A tryptophan, set between a proline and a glycine, is the most distinctive residue of the site examined here on THO complex subunit 6 (THO6) from Arabidopsis thaliana. It belongs to a largely nonpolar stretch, and the nearby loops carry several acidic side chains. The binder is a nanobody, a single antibody domain with three variable loops, CDR1 to CDR3, supported by a framework.

Target sequence: MYGDATNWNEDEYRESILKEREIETRTVFRTAWAPPARISNPDAFVVASSDGTLAFHSLNSLVSQSASFGYSKGQDVMVAEPERVVRAHEGPAYDVKFYGEDEDALLLSCGDDGRVRGWKWREFAESDVSLHLKENHLKPLLELINPQHKGPWGALSPMPEINAMSVDPQSGSVFTAAGDSCAYCWDVESGKIKMTFKGHSDYLHTVVSRSSASQILTGSEDGTARIWDCKTGKCVKVIGSQDKKSRLRVSSMALDGSESWLVCGQGKNLALWNLPASECVQTIPIPAHVQDVMFDEKQILTVGAEPLLRRFDLNGALLSQIHCAPCSVFSISLHPAGVVAVGGYGGIVDVISQFGSHLCTFRSSSL

Starting nanobody: DVQLVESGGGLVQAGGSLRLSCAASGFTFSRYAMYWGRQAPGKGREWVSGISYSGSSTAYASSVKGRFTISRDNAKNTLYLQMNNLKPEDTALYYCARWLSGRYEFDYWGQGTQVTVSS

Predicted structure:
């Protein structure tokens, strides 16, 4: 395979060409709006991508870049330069969350390498030309590492991936949804697991904290969502069918502000639950597989394996439908001012105003 | 129906190299961790190497670490095992296996490909 001293140079050139084409096929798995800062431009967000990078973007900088970008017939999406980019994970970065508020928050990321990594947002976001130009690798302050498990024949599991995180603002706990079919509660200060939530029979896609009840909710490839008591680690309710014929993964979940309403993205359906009543009150069919959901007050936002952002009321009525630049969309991020960022296939991010107009569309540059 | 078909085995002298392939069909290959295992004549199965569904995490049995390299090509639905510096002790029927997430067990494996290392 490696036959001479110059062999890797030619192979590297060929791989470089293939990697350039692969940049256009990257996926944005998560966007997250940064907490408001005292700085005059608070509208910043972070992009987590399939190449394992986190990229910080300023909306003002994106709008400026977009205004100077010469669109012509047949031209592709603008490639935007981030304010900062780091390689956070080996393999895809699947989720980002902020732990804490304002400038002192931690930026947390999780990924395919089974790790959560955290940075001080202030340090990540501060623009320093010498640091920006010289080093792309701000060292993380925090690292949480999933446990490995033993299997048959003496096998040791690969490091289980971390697919999603949730932060409980009241308790300050961080919860992870892992590929080993468990969710974990982490003590951020010590970096140790405080609680393990075991009961699902397949890997977890999503985790949501329900602070008012000291609970978390998990959604799994096994076709169920589960509600867990954070104090005991016990499952208190199983939602959905474990029937093999009706098994559809629960890909995403969200709670409204009152934590009384739960929406689950399951296959090509949204299931709306009223948790005090323990009832599924509505099932909304979606033409494509649901990939993310969230609440905007009492309205449901959803994206999926199609280039559309859809909005529904609690009765299942479609309120709006906005075309998105990614042909498959994996992330919705809602800013308190009503601005929405969506990201997906092609490394593309669309930023949509509270009135439905596109503020900018870009392909996030990476390392 | 899940199918795993191994190939690339054969007779090789000690110190030689072989590259095994496992063609997968009947499931979404890119969503599963995959393993190579082996079974020597008259012995039980043992694991050789495992790889996460994206390829970002690998694990090796101590007996092959540094000599074998597991990889995958999700676009071609194919799992690979590059075996270097082969020893007579590596003589076995080699299987690829699909890892069942959540149970830490294998739920499907192929018929295997024979590797024979002569001294």
């Amino acid at each position: 395979m490696y036959g001479d001293a110059t062999n890797w140079n030619e192979d590297e050139y060929r791989e470089s060409i293939l990697k350039e084409r692969e940049i256009e096929t990257r996926t944005v798995f998560r966007t997250a709006w940064a907490p408001p800062a005292r700085i005059s431009n608070p509208d910043a967000f972070v992009v987590a991508s399939s190449d394992g990078t986190l990229a910080f973007h300023s909306l003002n900088s994106l709008v400026s870049q977009s205004a100077s970008f010469g669109y012509s017939k047949g031209q592709d999406v603008m490639v935007a330069e981030p304010e900062r980019v780091v390689r956070a994970h080996e393999g895809p970065a699947y989720d980002v969350k902020f732990y804490g508020e304002d400038e002192d928050a931690l930026l947390l990321s999780c990924g395919d390498d089974g790790r959560v990594r955290g940075w001080k947002w202030r340090e990540f976001a501060e623009s320093d030309v010498s640091l920006h130009l010289k080093e792309n690798h701000l060292k993380p302050l925090l690292e949480l590492i999933n446990p490995q498990h033993k299997g048959p024949w003496g096998a040791l599991s690969p490091m289980p991936e971390i697919n999603a995180m949730s932060v409980d603002p009241q308790s300050g706990s961080v919860f992870t949804a892992a590929g080993d079919s468990c969710a974990y509660c982490w003590d951020v200060e010590s970096g140790k697991i405080k609680m393990t939530f075991k009961g699902h029979s397949d890997y977890l896609h999503t985790v949501v904290s329900r602070s008012s009840a000291s609970q978390i909710l998990t959604g799994s490839e096994d076709g169920t969502a589960r509600i867990w008591d954070c104090k005991t680690g016990k499952c208190v309710k199983v939602i959905g069918s474990q029937d093999k014929k009706s098994r559809l993964r629960v890909s995403s979940m969200a709670l409204d502000g009152s934590e009384s309403w739960l929406v689950c993205g399951q296959g090509k359906n949204l299931a709306l639950w009223n948790l005090p009543a323990s009832e599924c009150v509505q099932t909304i069919p979606i033409p494509a597989h649901v990939q993310d959901v969230m609440f905007d007050e009492k309205q449901i936002l959803t994206v999926g394996a199609e280039p559309l952002l859809r909005r529904f009321d609690l009765n299942g009525a479609l309120l709006s439908q906005i075309h998105c630049a990614p042909c498959s969309v994996f992330s919705i991020s809602l800013h308190p001012a009503g601005v929405v960022a969506v990201g997906g296939y092609g490394g593309i991010v669309d930023v949509i105003s509270q009135f439905g107009s596109h503020l900018c569309t870009f392909r996030s540059s990476s390392l | 129906d899940v199918q795993l078909v191994e190939s690339g085995g054969g007779l090789v002298q000690a110190g030689g190299s072989l590259r095994l392939s496992c063609a997968a069909s009947g499931f979404t290959f890119s969503r599963y961790a995959m393993y190579w295992g082996r079974q020597a004549p008259g012995k039980g199965r043992e694991w050789v190497s495992g790889i996460s569904y994206s390829g970002s995490s690998t694990a090796y049995a101590s007996s092959v670490k540094g000599r074998f390299t597991i990889s995958r090509d999700n676009a071609k639905n194919t799992l690979y095992l590059q075996m270097n510096n082969l020893k007579p002790e590596d003589t076995a029927l080699y299987y690829c296996a699909r890892w069942l997430s959540g149970r830490y067990e294998f739920d499907y494996w192929g018929q295997g490909t024979q590797v024979t290392v002569s001294s």

Residues are numbered sequentially along each chain, without an antibody numbering scheme. Every structure and binding effect described here is predicted by computation rather than measured. All changes are in the binder, and each mutant is compared with the parent sequence, meaning the best design so far.

What is the predicted effect of E105Y on complex formation with THO6?

Result: Essentially none; mutant and parent fare equally poorly. The change replaces an acidic CDR3 side chain with an aromatic one, but neither nanobody settles into a reliable position on the target, so there are no contacts to interpret. The starting design remains the parent sequence.

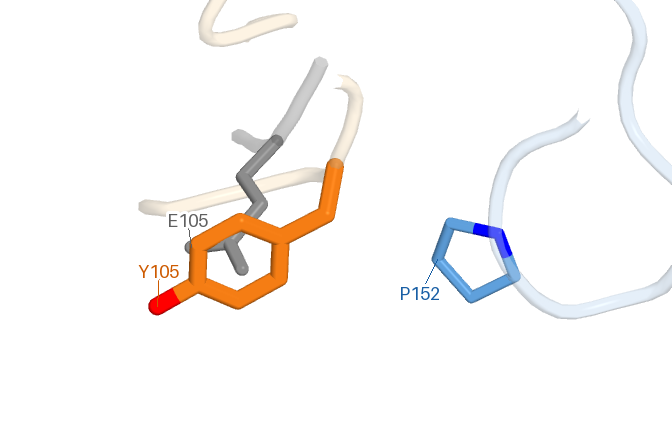
E105Y near target P152, with the old side chain in gray, the new one in orange and the target residue in blue. Each close-up shows one of several predicted models, with close polar atoms joined by dashes; the text follows the consensus of the predictions, so the two can differ.

How is binding affected by A59Y?

Result: Positively in the prediction, though only slightly. Tyrosine offers far more surface than alanine at this CDR2 position, but the nanobody's placement is still too uncertain to tie the gain to a contact. A59Y joins the parent sequence.

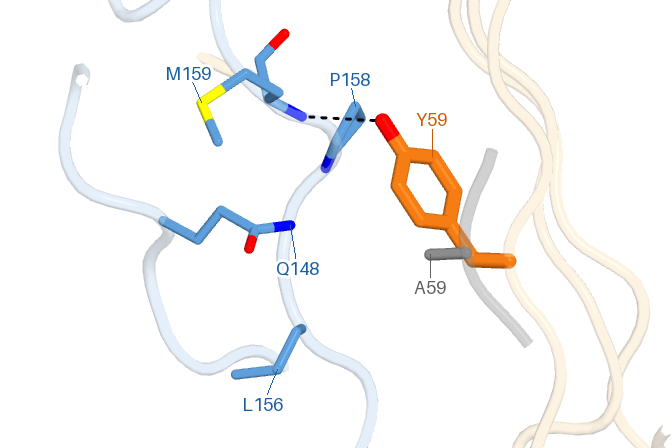
A59Y with target Q148, L156, P158 and M159.

What happens to binding if we go with S57R/R103D/E105P?

Result: Predicted binding is roughly unchanged. CDR2 gains a positive charge, while CDR3 has one charge reversed and another replaced by a rigid proline. No dependable arrangement of the complex emerges before or after, and the changes are dropped.

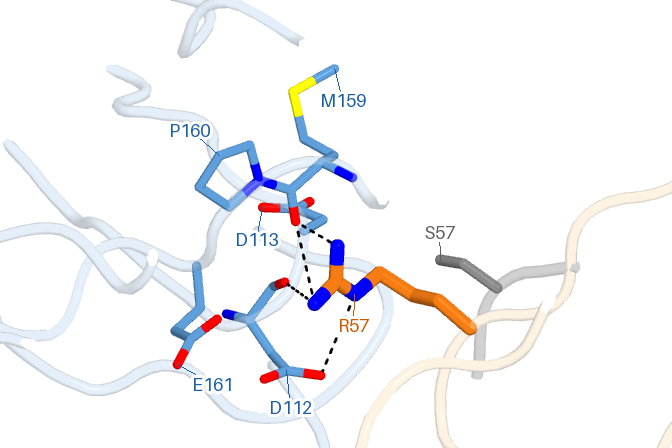
S57R with target D112, D113, M159, P160 and E161.

Does R31S/A33W/Y59A make this nanobody a weaker binder?

Result: No, it is predicted to be a stronger one, and it now takes up a defined position. In CDR1, W33 lies against target S157, P158, P160 and D180, while S31 only grazes target Y203. The restored alanine at 59 rests on target L156.

Aromatic rings pack well against prolines, which makes W33 a plausible contributor, but its effect cannot be separated from those of the other changes. This mutant becomes the parent sequence, differing from the start by R31S/A33W.

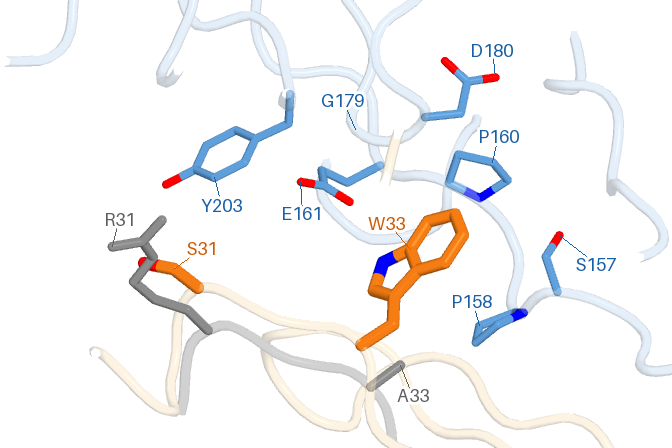
A33W and R31S with target residues including S157, P158, P160, D180 and Y203.

Should we expect S54K/S57R to boost binding?

Result: No, expect a decline. In the parent's CDR2, S54 hydrogen-bonds to target D112, and S57 touches target M159 and hydrogen-bonds to its backbone. With both serines replaced, the nanobody can no longer be placed with confidence. Positive charges might seem suited to this acidic neighbourhood, but long side chains may not reproduce the close fit of small hydroxyl groups. The parent sequence stands.

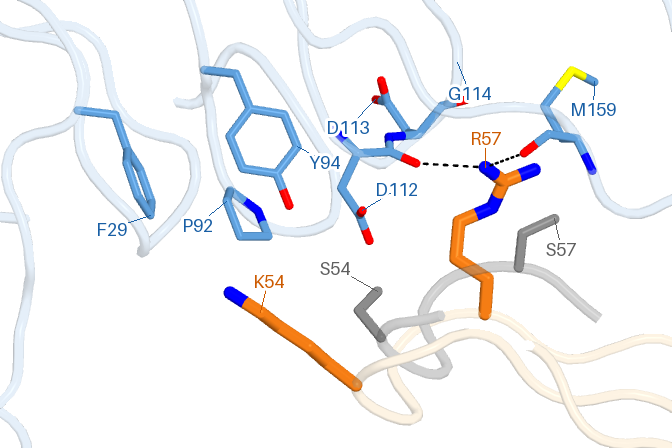
S54K and S57R with target residues including Y94, D112, D113 and M159.

What do you predict A59Y/S62D does to complex formation?

Result: It is predicted to leave it about the same. Y59 keeps alanine's contact with target L156 and also reaches Q148, while framework position 62 makes no lasting contact as either residue. The nanobody shifts: its W47 forms a backbone hydrogen bond with target W153, and its S52 and Y53 bond to target E90. Meanwhile binder W33 loses target S157, P160 and D180. Gains and losses appear to cancel, and neither change is kept.

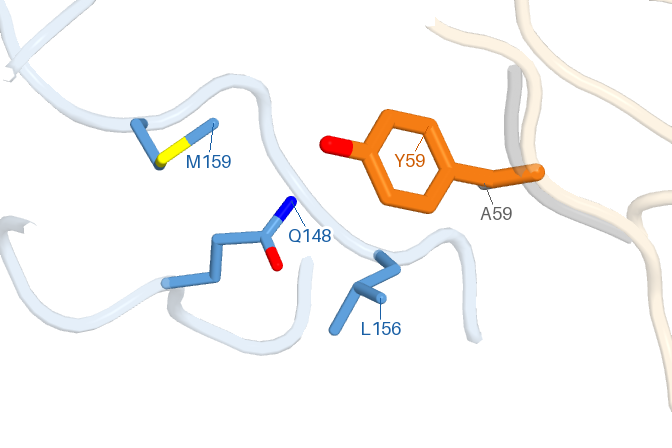
A59Y with target Q148, L156 and M159, the old binder overlaid on the new pose.

How does W33H/S52K/S57R/S62D affect binding?

Result: Negatively, according to the prediction. The smaller H33 retains only target P158 from tryptophan's contacts. In CDR2, K52 still touches that proline, as serine does, and adds salt bridges to target D112 and E161. R57 leaves target M159 to pair with target E10 and D112, and D62 brushes target N7.

The nanobody moves, separating its Y35 from target P158 and its W47 from target L156. The lost packing may outweigh the new salt bridges, although no single change can be blamed. The mutant is set aside.

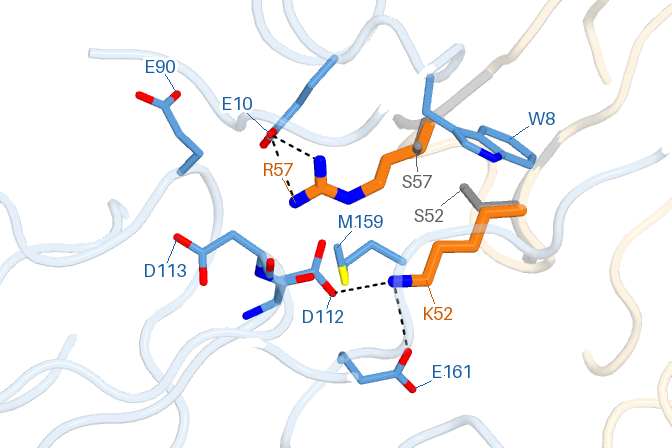
S57R and S52K with target residues including W8, E10, D112 and E161, the old binder overlaid on the new pose.

What happens to binding with S31R/S52K/S57R?

Result: Very little, as modelled. R31 trades serine's glancing contact with target Y203 for a salt bridge to E221, but comes close to the like-charged target R247. K52 pairs with target D112 and E161, and R57 moves from target M159 to D112. Elsewhere, binder W33 loses target D180, and binder Y35 loses its hold on target L156 and P158. Charged groups must shed water to pair up, which may be another reason these bridges bring no net gain. The parent sequence is retained.

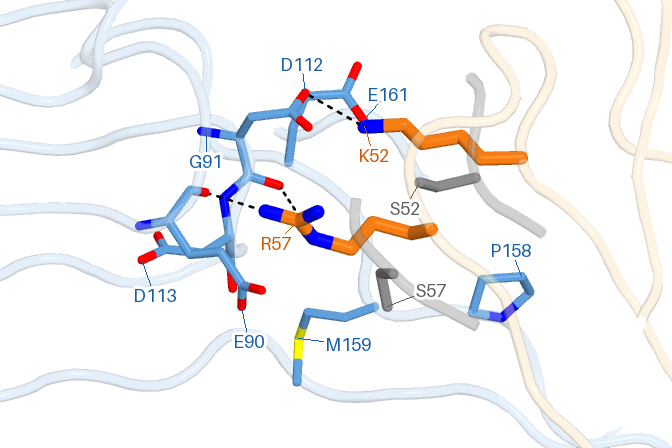
S57R and S52K with target residues including E90, D112, D113 and E161.

Does S31R/S54R weaken binding?

Result: No, computed binding is about the same. R31 again reaches target E221 at the price of a nearby positive charge, this time target R249. R54 merely leans on target D112, where serine makes a hydrogen bond. Binder Y35 gains contacts with target L156 and S157, but binder S56 loses its bond to the D112 backbone. The exchange seems even, and neither arginine is carried forward.

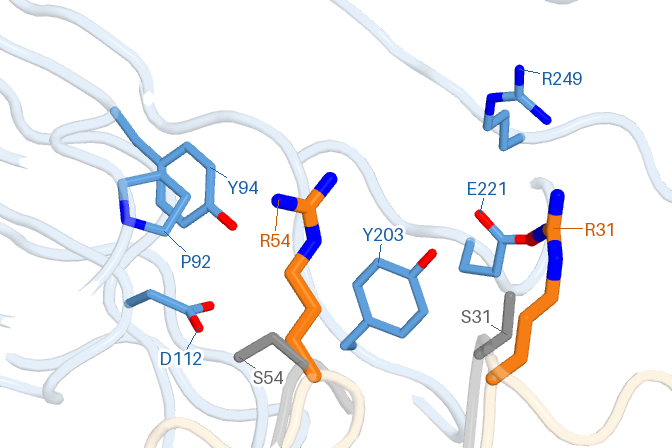
S54R and S31R with target residues including D112, Y203, E221 and R249.

Should we expect a boost from A59Y/S101K?

Result: Yes, a boost is predicted. In CDR3, S101 hydrogen-bonds to target G179 and S181; lysine instead forms a salt bridge with target D112 and lies along E161. Y59 adds target Q148 to the L156 contact. The nanobody shifts much as it does with A59Y/S62D, gaining hydrogen bonds to target W153 and E90 while its W33 gives up some packing.

Since that earlier mutant is neutral, the lysine plausibly makes the difference, though it is never tested without Y59. Both changes enter the parent sequence, now R31S/A33W/A59Y/S101K.

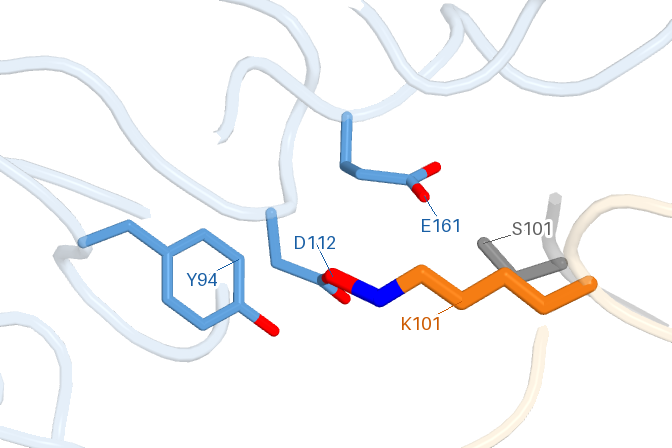
S101K with target Y94, D112 and E161, the old binder overlaid on the new pose.

What outcome would you predict for S52K/S57R on this parent?

Result: Complex formation is predicted to be disfavoured, with some doubt. Beforehand, S52 hydrogen-bonds to target E90 and S57 just reaches target R115. Both new side chains form salt bridges with E90, but R57 also sits near the positive R115, and binder Y53 and S54 lose their backbone bonds to E90. Repulsion and a disturbed CDR2 could account for a decline. The changes are not kept.

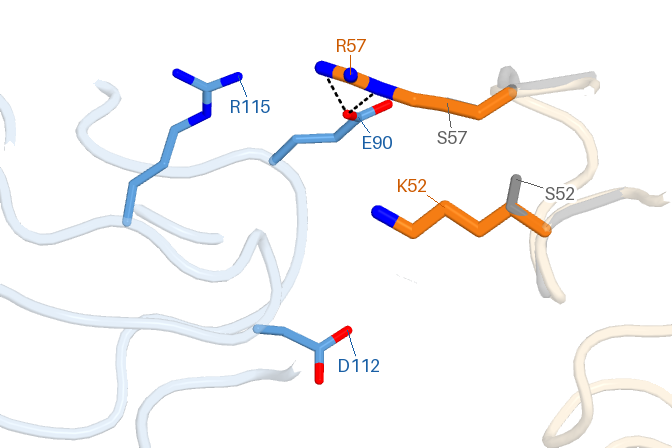
S57R and S52K with target E90, D112 and R115, the old binder overlaid on the new pose.

How is binding affected by S31K/K101R?

Result: Negatively, and by a large predicted margin. K31 only skims target Y203, where serine has no steady partner. R101 gives up lysine's bridge to target D112, pairing with E161 and contacting G179 and Y203. The nanobody shifts, and although its W33 regains target S157 and P160, its W47 loses both packing and the backbone bond with target W153.

Loosening the grip on that tryptophan may be costly, but the contacts do not show which change is responsible. The parent sequence stays as it is.

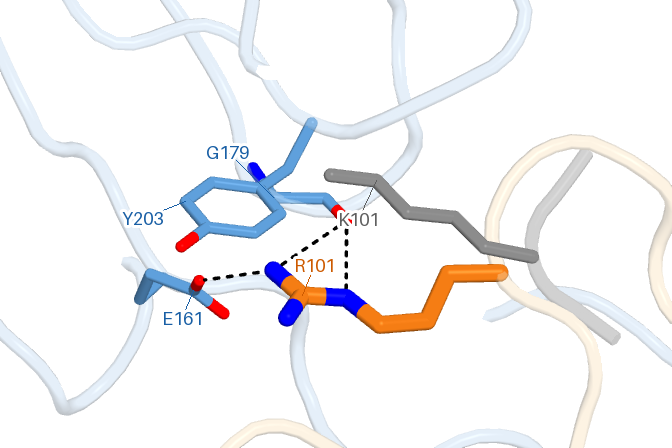
K101R with target E161, G179 and Y203, the old binder overlaid on the new pose.

What happens to binding if we go with W33H/S52K?

Result: It is predicted to improve greatly. In this parent, W33 touches only target P158, and histidine preserves that contact with a smaller ring. K52 exchanges serine's bond to target E90 for a salt bridge with D112 and a hydrogen bond to its backbone. Binder Y53 and S54 also let go of E90, but Y35 and Y59 close in on target P158, and W47 bonds to the backbone of target G154.

The same pair is part of an unfavourable earlier mutant, which has a different parent and also carries S57R/S62D, so context evidently matters. Perhaps the smaller ring lets its neighbours gather around P158 while lysine holds D112. Both changes are carried forward.

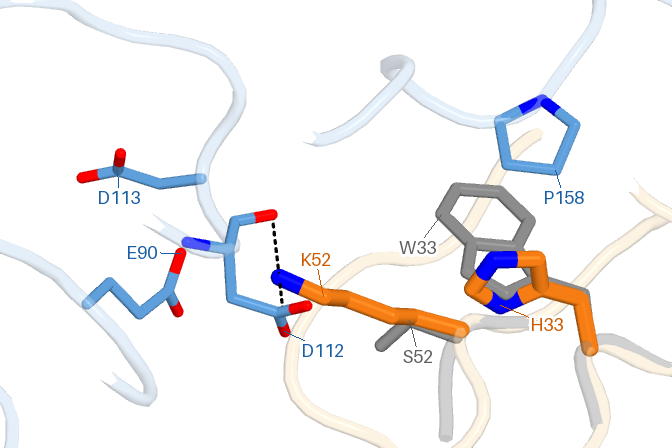
S52K and W33H with target E90, D112, D113 and P158, the old binder overlaid on the new pose.

Does K52H make the nanobody a weaker binder?

Result: No, predicted binding is about unchanged. Histidine replaces lysine's salt bridge and backbone bond with a hydrogen bond to the same target residue, D112. Binder S56 and G102 lose bonds to target E90 and S181, respectively, at little apparent cost. This suggests that reaching D112 with a polar group matters more than carrying a full charge. With no gain, the parent keeps K52.

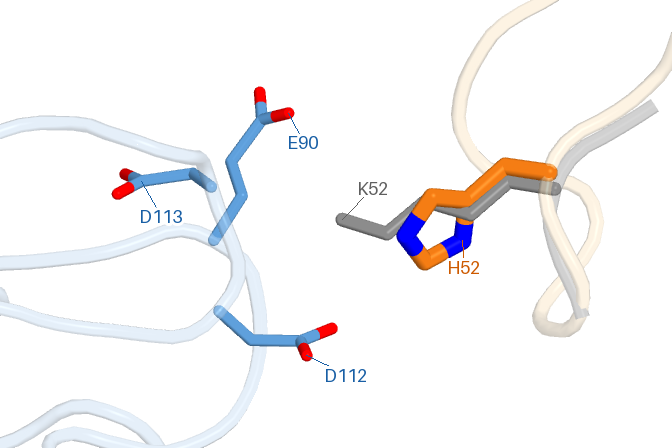
K52H with target E90, D112 and D113.

The best design overall is R31S/A33H/S52K/A59Y/S101K. It is predicted to bind far better than the start, with moderate confidence in the modelled interface.

Final sequence: DVQLVESGGGLVQAGGSLRLSCAASGFTFSSYHMYWGRQAPGKGREWVSGIKYSGSSTYYASSVKGRFTISRDNAKNTLYLQMNNLKPEDTALYYCARWLKGRYEFDYWGQGTQVTVSS

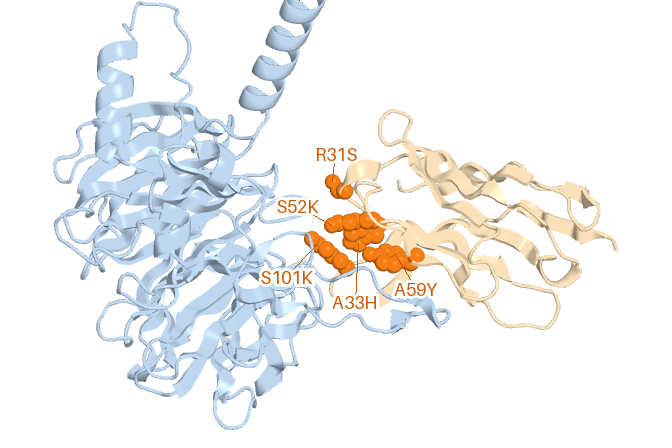
The whole final complex, with THO6 in pale blue, the nanobody in pale orange and the side chains that differ from the start as orange spheres.

The predictions favour a binder that covers the target's nonpolar stretch with mostly aromatic side chains. Target W153 is surrounded by binder R45, W47, Y95, A97, F106 and W109, with W47 also bonding to its backbone, so the framework carries a real share of the interface. Target P158 meets rings at binder positions 33, 35, 59 and 99, and histidine is large enough at 33 in the final setting.

Around this core, the acidic loops appear to suit a few well-placed partners: lysine or histidine at binder position 52 for target D112, lysine at 101, which ends up paired with target E161, and the original R103 for target D202. The predictions give no support to adding positive charge more widely. No mutant that introduces a basic residue at 31, 54 or 57 improves on its parent, so serine is the safer choice there. They also argue against arginine at 101 combined with lysine at 31, and against new salt bridges that come at the expense of packing around target W153 and P158.